The starting design was a 63-residue minibinder of three helices, which laid its first helix against a CpXC domain-containing protein from Anaerococcus.

Target sequence: MEKREKVFEITCPKCSNKFEKSLPTAIFSLGEQRDEIFQGKFADITCPSCANEFILNYRFAYTDEINLFMIVNDPAFVDKKARLAFSTGLGLIGAERKDELIKHNLRITYDYQALKEKIYIFEAGLDDRVIELMKYFIINSEDFAYKPNQIKDFIFTENKEFYLETVLNVGLKLDFSDILYETILTNYGEFTKKDRSFLVDRTWAENFLKTN

Starting binder: QDFFEYLFEFVFDFSAVFDSGKILYLLIEYFKENGFSNEEIKKFFKKFFKDYDDDEELFKLFF

Predicted starting complex, target first:
Amino acid sequence: MEKREKVFEITCPKCSNKFEKSLPTAIFSLGEQRDEIFQGKFADITCPSCANEFILNYRFAYTDEINLFMIVNDPAFVDKKARLAFSTGLGLIGAERKDELIKHNLRITYDYQALKEKIYIFEAGLDDRVIELMKYFIINSEDFAYKPNQIKDFIFTENKEFYLETVLNVGLKLDFSDILYETILTNYGEFTKKDRSFLVDRTWAENFLKTN
Amino acid sequence: QDFFEYLFEFVFDFSAVFDSGKILYLLIEYFKENGFSNEEIKKFFKKFFKDYDDDEELFKLFF
Repeated sequence: MEKREKVFEITCPKCSNKFEKSLPTAIFSLGEQRDEIFQGKFADITCPSCANEFILNYRFAYTDEINLFMIVNDPAFVDKKARLAFSTGLGLIGAERKDELIKHNLRITYDYQALKEKIYIFEAGLDDRVIELMKYFIINSEDFAYKPNQIKDFIFTENKEFYLETVLNVGLKLDFSDILYETILTNYGEFTKKDRSFLVDRTWAENFLKTN
Repeated sequence: QDFFEYLFEFVFDFSAVFDSGKILYLLIEYFKENGFSNEEIKKFFKKFFKDYDDDEELFKLFF
């Protein structure tokens, strides 16, 4: 494993002091940083001016060579230039390492909640596109207790379960339906296989179903 | 942040996974093809390698 670091200019969210810190930009699942991410200790920053402690959300790549996935966590990825640069960079890498590149699930996340969810999904050997479709069908079911606009968070968790939280902070734990997973894989698998998206979230699922 | 800064960052980070030397060579060649001077490209590398011992090795190989 090769270390990659970058000096970041950080603005303290409490006192607005600006300071520099060198932070890793390439993280590997076999390193200590996975446990730090799940413990809420990764990128724990202390402001040198006011001693405020906070978790920095920043751009880095998380790679798992056992489960063959790579996630770029980038809170700024909504920028069109960033998306074009990502696809251009994949082209440069693919010119040399196409066979290795295509073995990986490649994803973008905006924050640690999404990053941790993707890690759990891929470590469980599941297809995150199918997971997002499961979420869509669950919250759009006539029998479900809440409307989609009442749902704040809907996430896959460590124990192969779902946690759902409403906008009024009502929390629900939902069991994973193997039957629903397999049904979606059967009905949509030929379309999901062809999908080349790097952002796979609730909005992706809505758009995917409109097209297919 | 502009397109070339994003591009450099993505490829530089991914080079840790695949084959950093050859992938970085392709990145440098792409920058040269887009009109960047050697000094401008080195500035990108120094942003990531401020205290990294390998900076001179990379520059010798590619410049």

Every complex described here was modelled, and every outcome was a prediction rather than a measurement.

Along helix 1, binder F3, L7, F10, F14, V17 and F18 covered a largely nonpolar target surface that included F28, M70, V72, A85, F86 and I93. Binder E9 and D13 formed salt bridges with target K6 and R59, respectively. Helix 2 rested against the target's helical stretch from T88 to R97, and helix 3 reached target K6.

The first variant, Y6I/F14I/A16R/K22Y, ranked far lower than the start, which remained the incumbent. It could not be placed reliably, leaving only the old contacts as clues. Binder F14 had nestled among target M70, V72, F86, L90 and I93, a space isoleucine may fill poorly. The mutations also removed the charge paired with target E96 and put an arginine where the binder had met target R4.

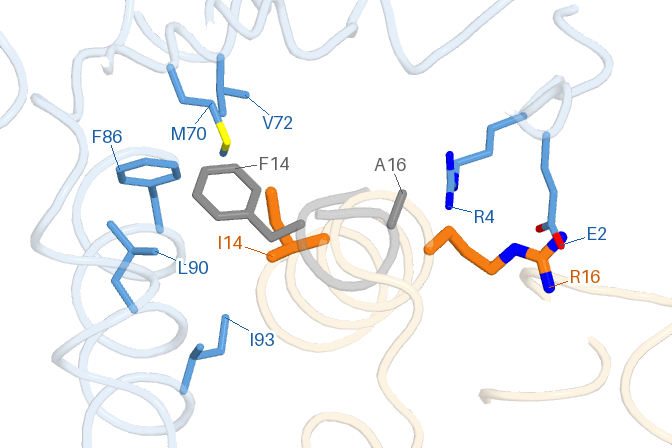
F14I and A16R with target R4, M70, F86 and I93, showing old side chains in gray, new ones in orange and target residues in blue. Throughout, dashed lines are the polar contacts of just the one model drawn; the text counts only contacts that most of the models share.

Y6H/D13I/V17I was predicted to bind far better and became the incumbent. Binder H6 kept the tyrosine's contacts with target K81 and A82 and added a hydrogen bond to R59. At binder position 13, isoleucine gave up a hydrogen bond to target T25 and the salt bridge to R59, packing instead against both residues and A61. Binder I17 retained the valine's partners. Nonpolar packing may suit this patch, with histidine supplying a polar partner for the arginine, although no mutation was tested alone.

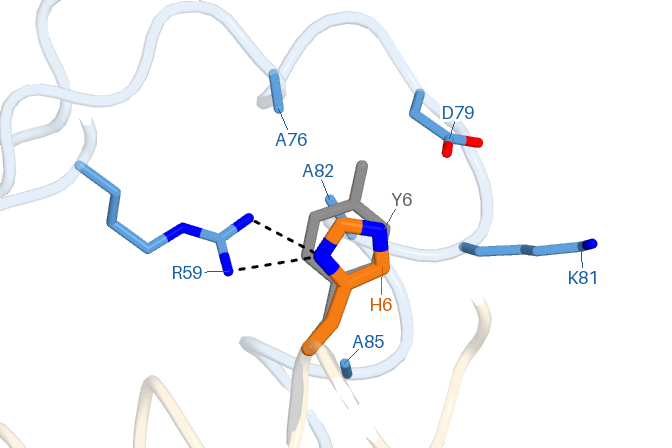
Y6H with target R59, D79, K81 and A82.

With F3M/E9D/D19Y, the modelled interaction became much weaker. No dependable pose emerged. In the incumbent, binder F3 lay across target L84, A85 and T88, binder E9 paired with target K6 and R59, and binder D19 paired with target R97. Losing the ring, shortening one acid or replacing the other with a bulky residue could each have mattered.

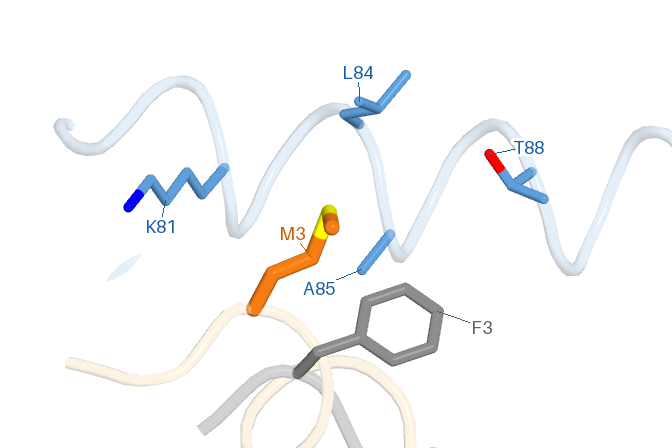
F3M with target L84, A85 and T88.

F18Y/K47R/F48L was predicted to diminish binding sharply, and its placement was uncertain. Binder F18 had sat against target M70, I93, E100 and L101, where an added hydroxyl might be hard to accommodate. Binder F48 had leaned on target K6, while binder K47 had bonded to target V7 through the backbone, which arginine could in principle also do.

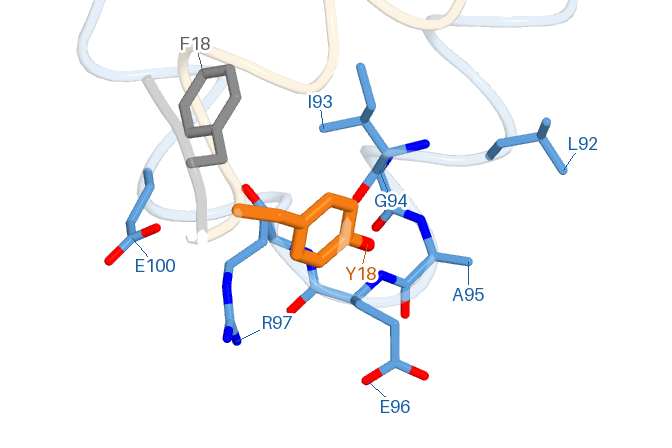
F18Y, overlaid on the incumbent's pose, with target I93, R97 and E100.

The variant F12Y/A16V/L26V/F48E ranked far below the incumbent. Binder Y12 and V16 still touched target R4, binder V26 reached target L92 as well as E96, and binder E48 formed a salt bridge with target K6. Elsewhere, binder S15 lost its hydrogen bond to target R4, and some packing on target K81 and A82 disappeared. This mix of gains and losses did not readily explain so large a drop.

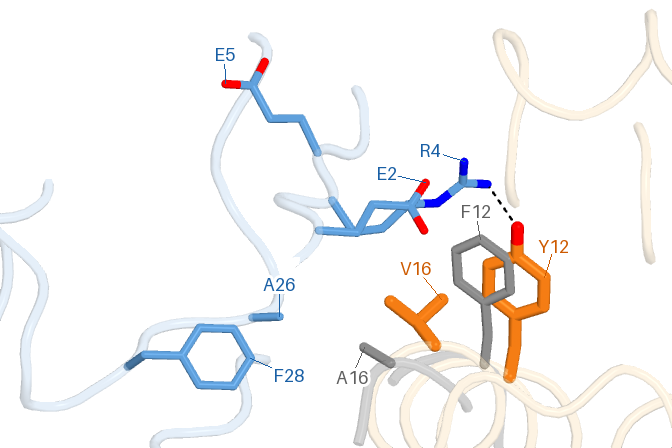
A16V and F12Y with target E2, R4 and F28.

For F10I/F12K/A16Q, predicted binding was much worse, with no trustworthy arrangement of the complex. Binder F10 had spanned target R59, F77, A82, A85 and F86, a reach that isoleucine probably could not match. Binder positions 12 and 16 had both adjoined target R4, which might repel a lysine.

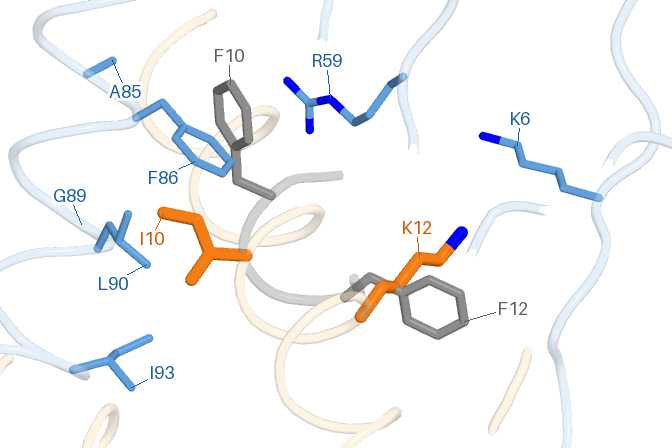
F10I and F12K with target K6, R59, A85 and F86.

F12Q/F14Y/I17S/I23L greatly weakened the modelled interaction and left the pose unresolved. Binder I17 had covered target F28, T63 and M70, next to the hydrophobic site holding binder F14. Placing hydroxyl groups at both positions plausibly carried a cost, since a buried hydroxyl gives up water and needs another partner.

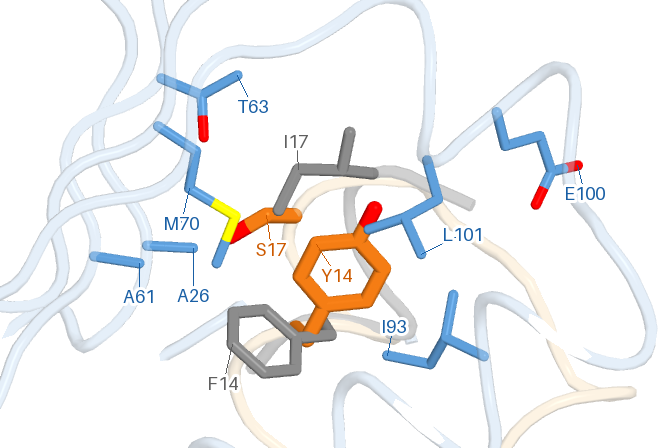
F14Y and I17S with target A61, T63, M70 and I93.

A far lower rank followed F3L/L7Y/A16N. The new contacts could not be established. Binder F3 and L7 had shared the helical surface at target A85 and T88, so shrinking one while enlarging the other may have spoiled their joint fit. The effect of asparagine near target R4 could not be separated out.

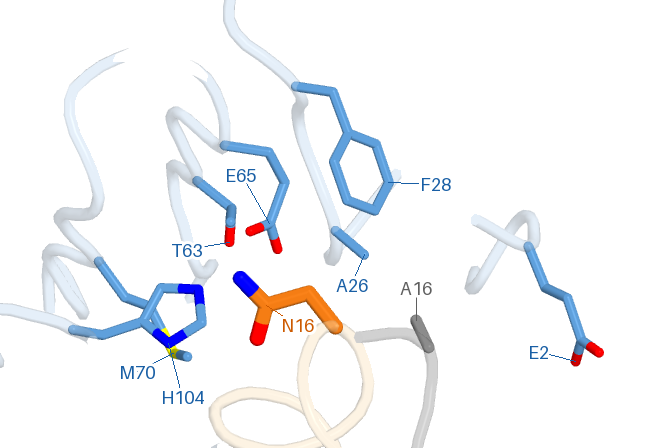
A16N, overlaid on the incumbent's pose, with target E2, A26 and F28.

V11S/I13T/Y30M was predicted to bind much worse and found no convincing position on the target. Binder V11 had covered target G89, and binder I13 had met target T25, R59 and A61; both became smaller and more polar. With the ring of binder Y30 also gone from target T88 and L92, lost hydrophobic packing was a likely cause.

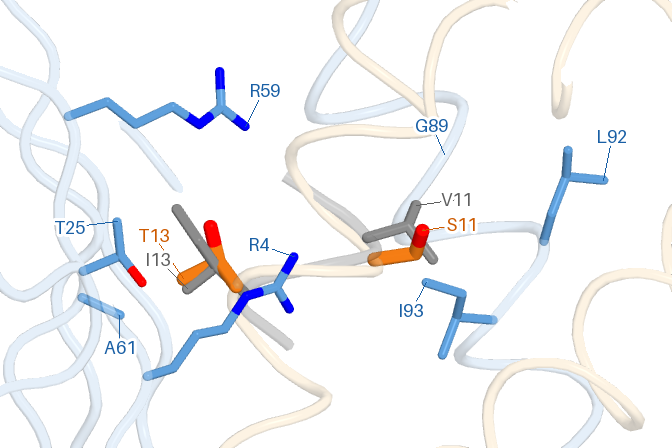
I13T and V11S with target T25, R59, A61 and G89.

Introducing F12K/F14I/F18K diminished predicted binding severely, and the geometry of the complex was unclear. Three aromatic rings vanished together, two of them from target M70 and I93. The lysines probably compounded this by bringing positive charge toward target R4 and into a mostly nonpolar patch.

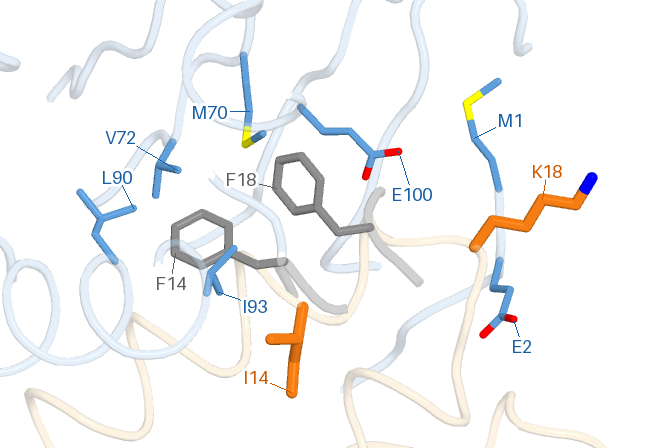
F18K and F14I, overlaid on the incumbent's pose, with target M70, V72, I93 and E100.

I13S/F14L/F18Q/K50S ranked far lower, without a reliable pose. Binder K50 had only grazed the target, so the helix 1 mutations were the likelier causes. Leucine kept position 14 hydrophobic but offered less surface, while serine and glutamine made two other packing positions polar.

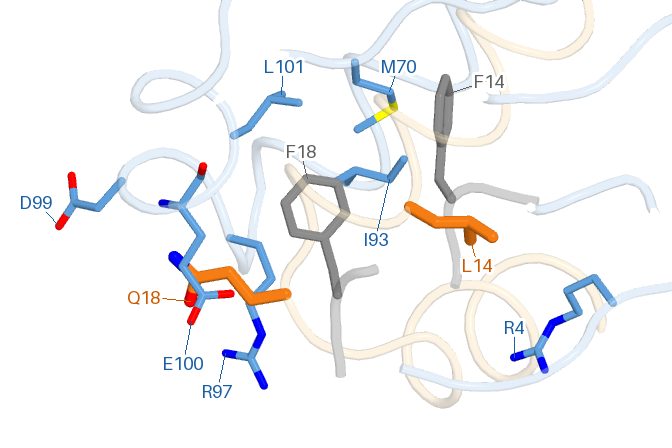
F14L and F18Q, overlaid on the incumbent's pose, with target M70, I93, R97 and L101.

Under I13F/F18Q/K50Q, the modelled interaction grew far weaker. Its contacts were again indeterminate. Glutamine may have been a poor substitute for the ring against target M70, I93 and L101, and phenylalanine may have been too large for the space beside target T25, R59 and A61.

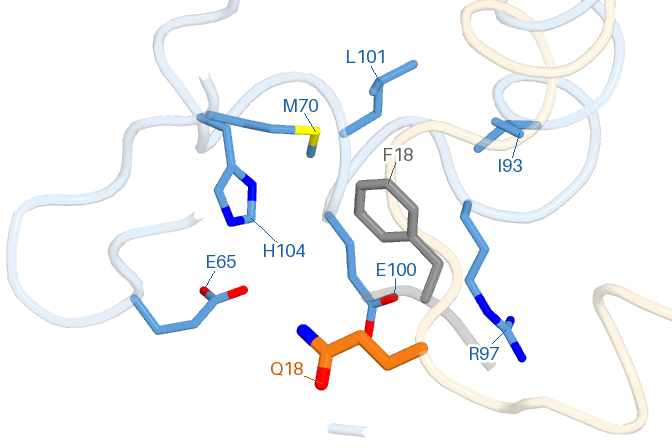
F18Q, overlaid on the incumbent's pose, with target M70, I93 and L101.

E9D/D19N/I23P was predicted to bind far worse. Binder D9 kept both salt bridges, to target K6 and R59, and binder P23 still met target I93, but binder N19 lost the pairing with target R97. Helix 1 also lost contacts with target A82, G89 and R4. The shorter acid might have tugged that helix out of its best fit, though the contacts singled out no cause.

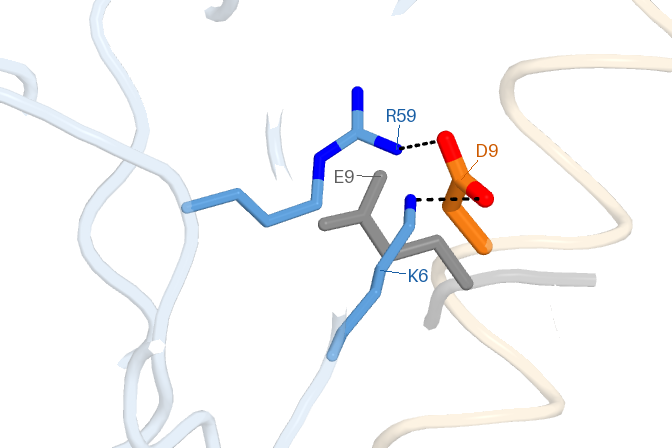
E9D with target K6 and R59.

The combination E9S/F18L/F48L ranked much lower and gave no well-defined complex. Serine could not reproduce the salt bridges to target K6 and R59. The leucines replaced broad rings that had rested on target M70 and I93 at one site and K6 at the other, so both charge pairing and packing may have suffered.

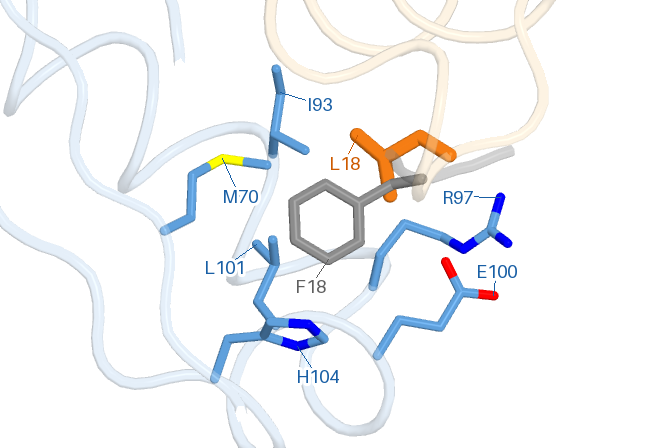
F18L with target M70, I93, E100 and L101.

A16Q/D19N/D54Q was predicted to boost binding and was carried forward as the incumbent. Binder Q16 lay against target R4 as alanine had, binder N19 merely brushed its former salt-bridge partner, target R97, and binder position 54 still had no stable contact. Amid some losses, binder F10, F14 and I17 gained target V72, L101 and A61, respectively. This repacking, or the reduced negative charge, may have helped. A16Q and D19N had each appeared in a much poorer variant, showing how a combination can mask a tolerated mutation.

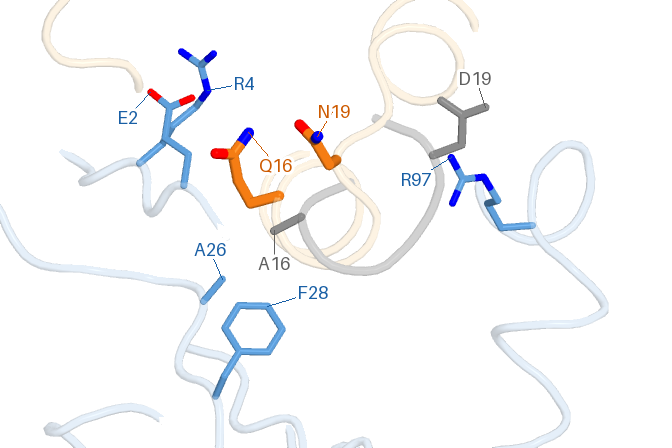
A16Q and D19N with target E2, R4, F28 and R97.

F3W/L7I/F14Y made the modelled interaction much weaker than the new incumbent's. Binder W3 and I7 kept their predecessors' partners, and binder Y14 stayed among target M70, V72, F86 and I93. Hydrogen bonds to target D79 and R97 were lost elsewhere. Burial of the tyrosine hydroxyl was a plausible penalty, consistent with the earlier variant containing F14Y.

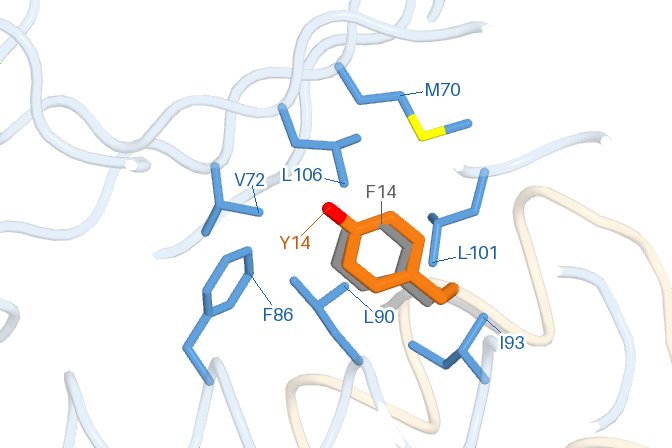
F14Y with target M70, V72, F86, L90 and I93.

With D2Y/I17W/S20Q, the design ranked far lower. Binder Y2 gained a hydrogen bond to target D79, while binder Q20 made no lasting contact. Binder W17 left target F28 and A61 for M70, L101 and H104, and the pose shifted, costing contacts with target K81 and A85. Tryptophan was probably too bulky for the isoleucine's site.

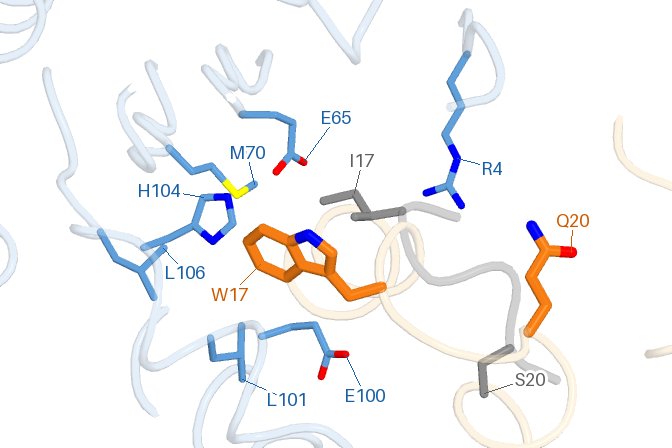
I17W and S20Q, with the old binder overlaid on the new pose, near target M70, L101 and H104.

S20D/I23P/L26R/D51L was predicted to bind better and replaced the incumbent. Binder D20 and R26 turned glancing contacts into salt bridges with target R97 and E96, respectively, and the arginine also lay along target L92 and A95. Binder L51, at a previously unengaged position, met target K6 and made a backbone hydrogen bond with V7. Binder P23 kept contact with target E96 but not I93. Together, the additions apparently outweighed losses such as the hydrogen bond to target D79.

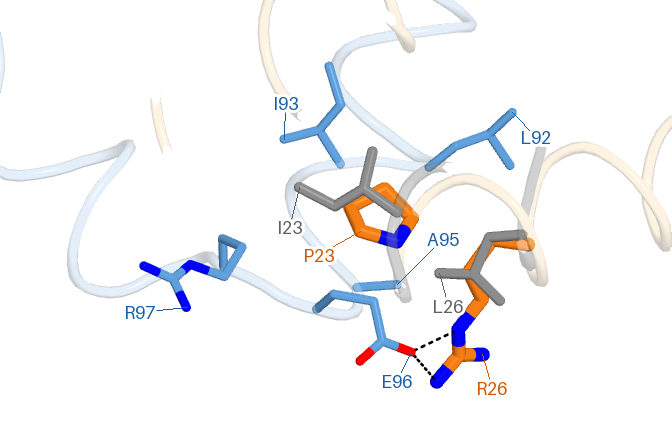
L26R and I23P with target L92, I93, A95 and E96.

That variant was the best overall and ranked far higher than the start. It carried Y6H/D13I/A16Q/V17I/D19N/S20D/I23P/L26R/D51L/D54Q, and its interface was predicted with confidence.

Final binder: QDFFEHLFEFVFIFSQIFNDGKPLYRLIEYFKENGFSNEEIKKFFKKFFKLYDQDEELFKLFF

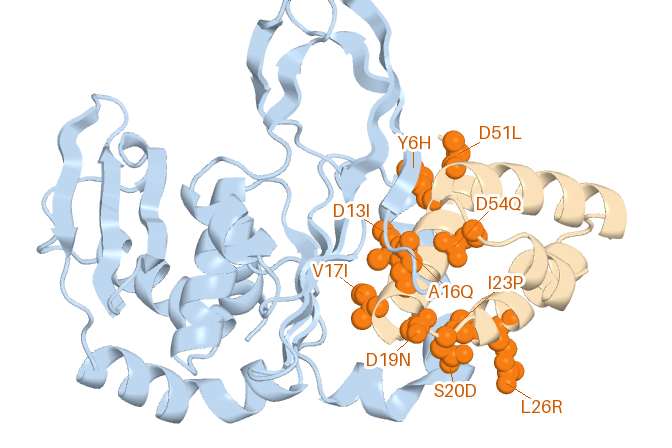
The whole final complex, with the target in pale blue, the binder in pale orange and side chains that differ from the start as orange spheres.

Against this target, the predictions favored a closely fitted hydrophobic face on helix 1. Binder F10, F14 and F18 formed its center, covering the surface around target M70, F86 and I93, and F3, L7, V11 and helix 2's Y30 extended the binder's footprint. Medium-sized aliphatic side chains suited binder positions 13 and 17, with isoleucine at both in every improved design.

Around that face, the favored design offered complementary polar groups: binder E9 for target K6 and R59, binder H6 for target R59, binder D20 for target R97 and binder R26 for target E96. Binder Q16 hydrogen-bonded to target K3, R4 and T25, and binder L51 engaged the target's strand at K6 and V7.

The predictions disfavored variants that replaced the central phenylalanines, even with tyrosine or leucine, put small polar or large aromatic residues at binder positions 13 or 17, or shortened binder E9. Because mutations always came in groups, these preferences remained inferences. They pointed toward preserving the aromatic core and adding matched charges and hydrogen bonds at its rim.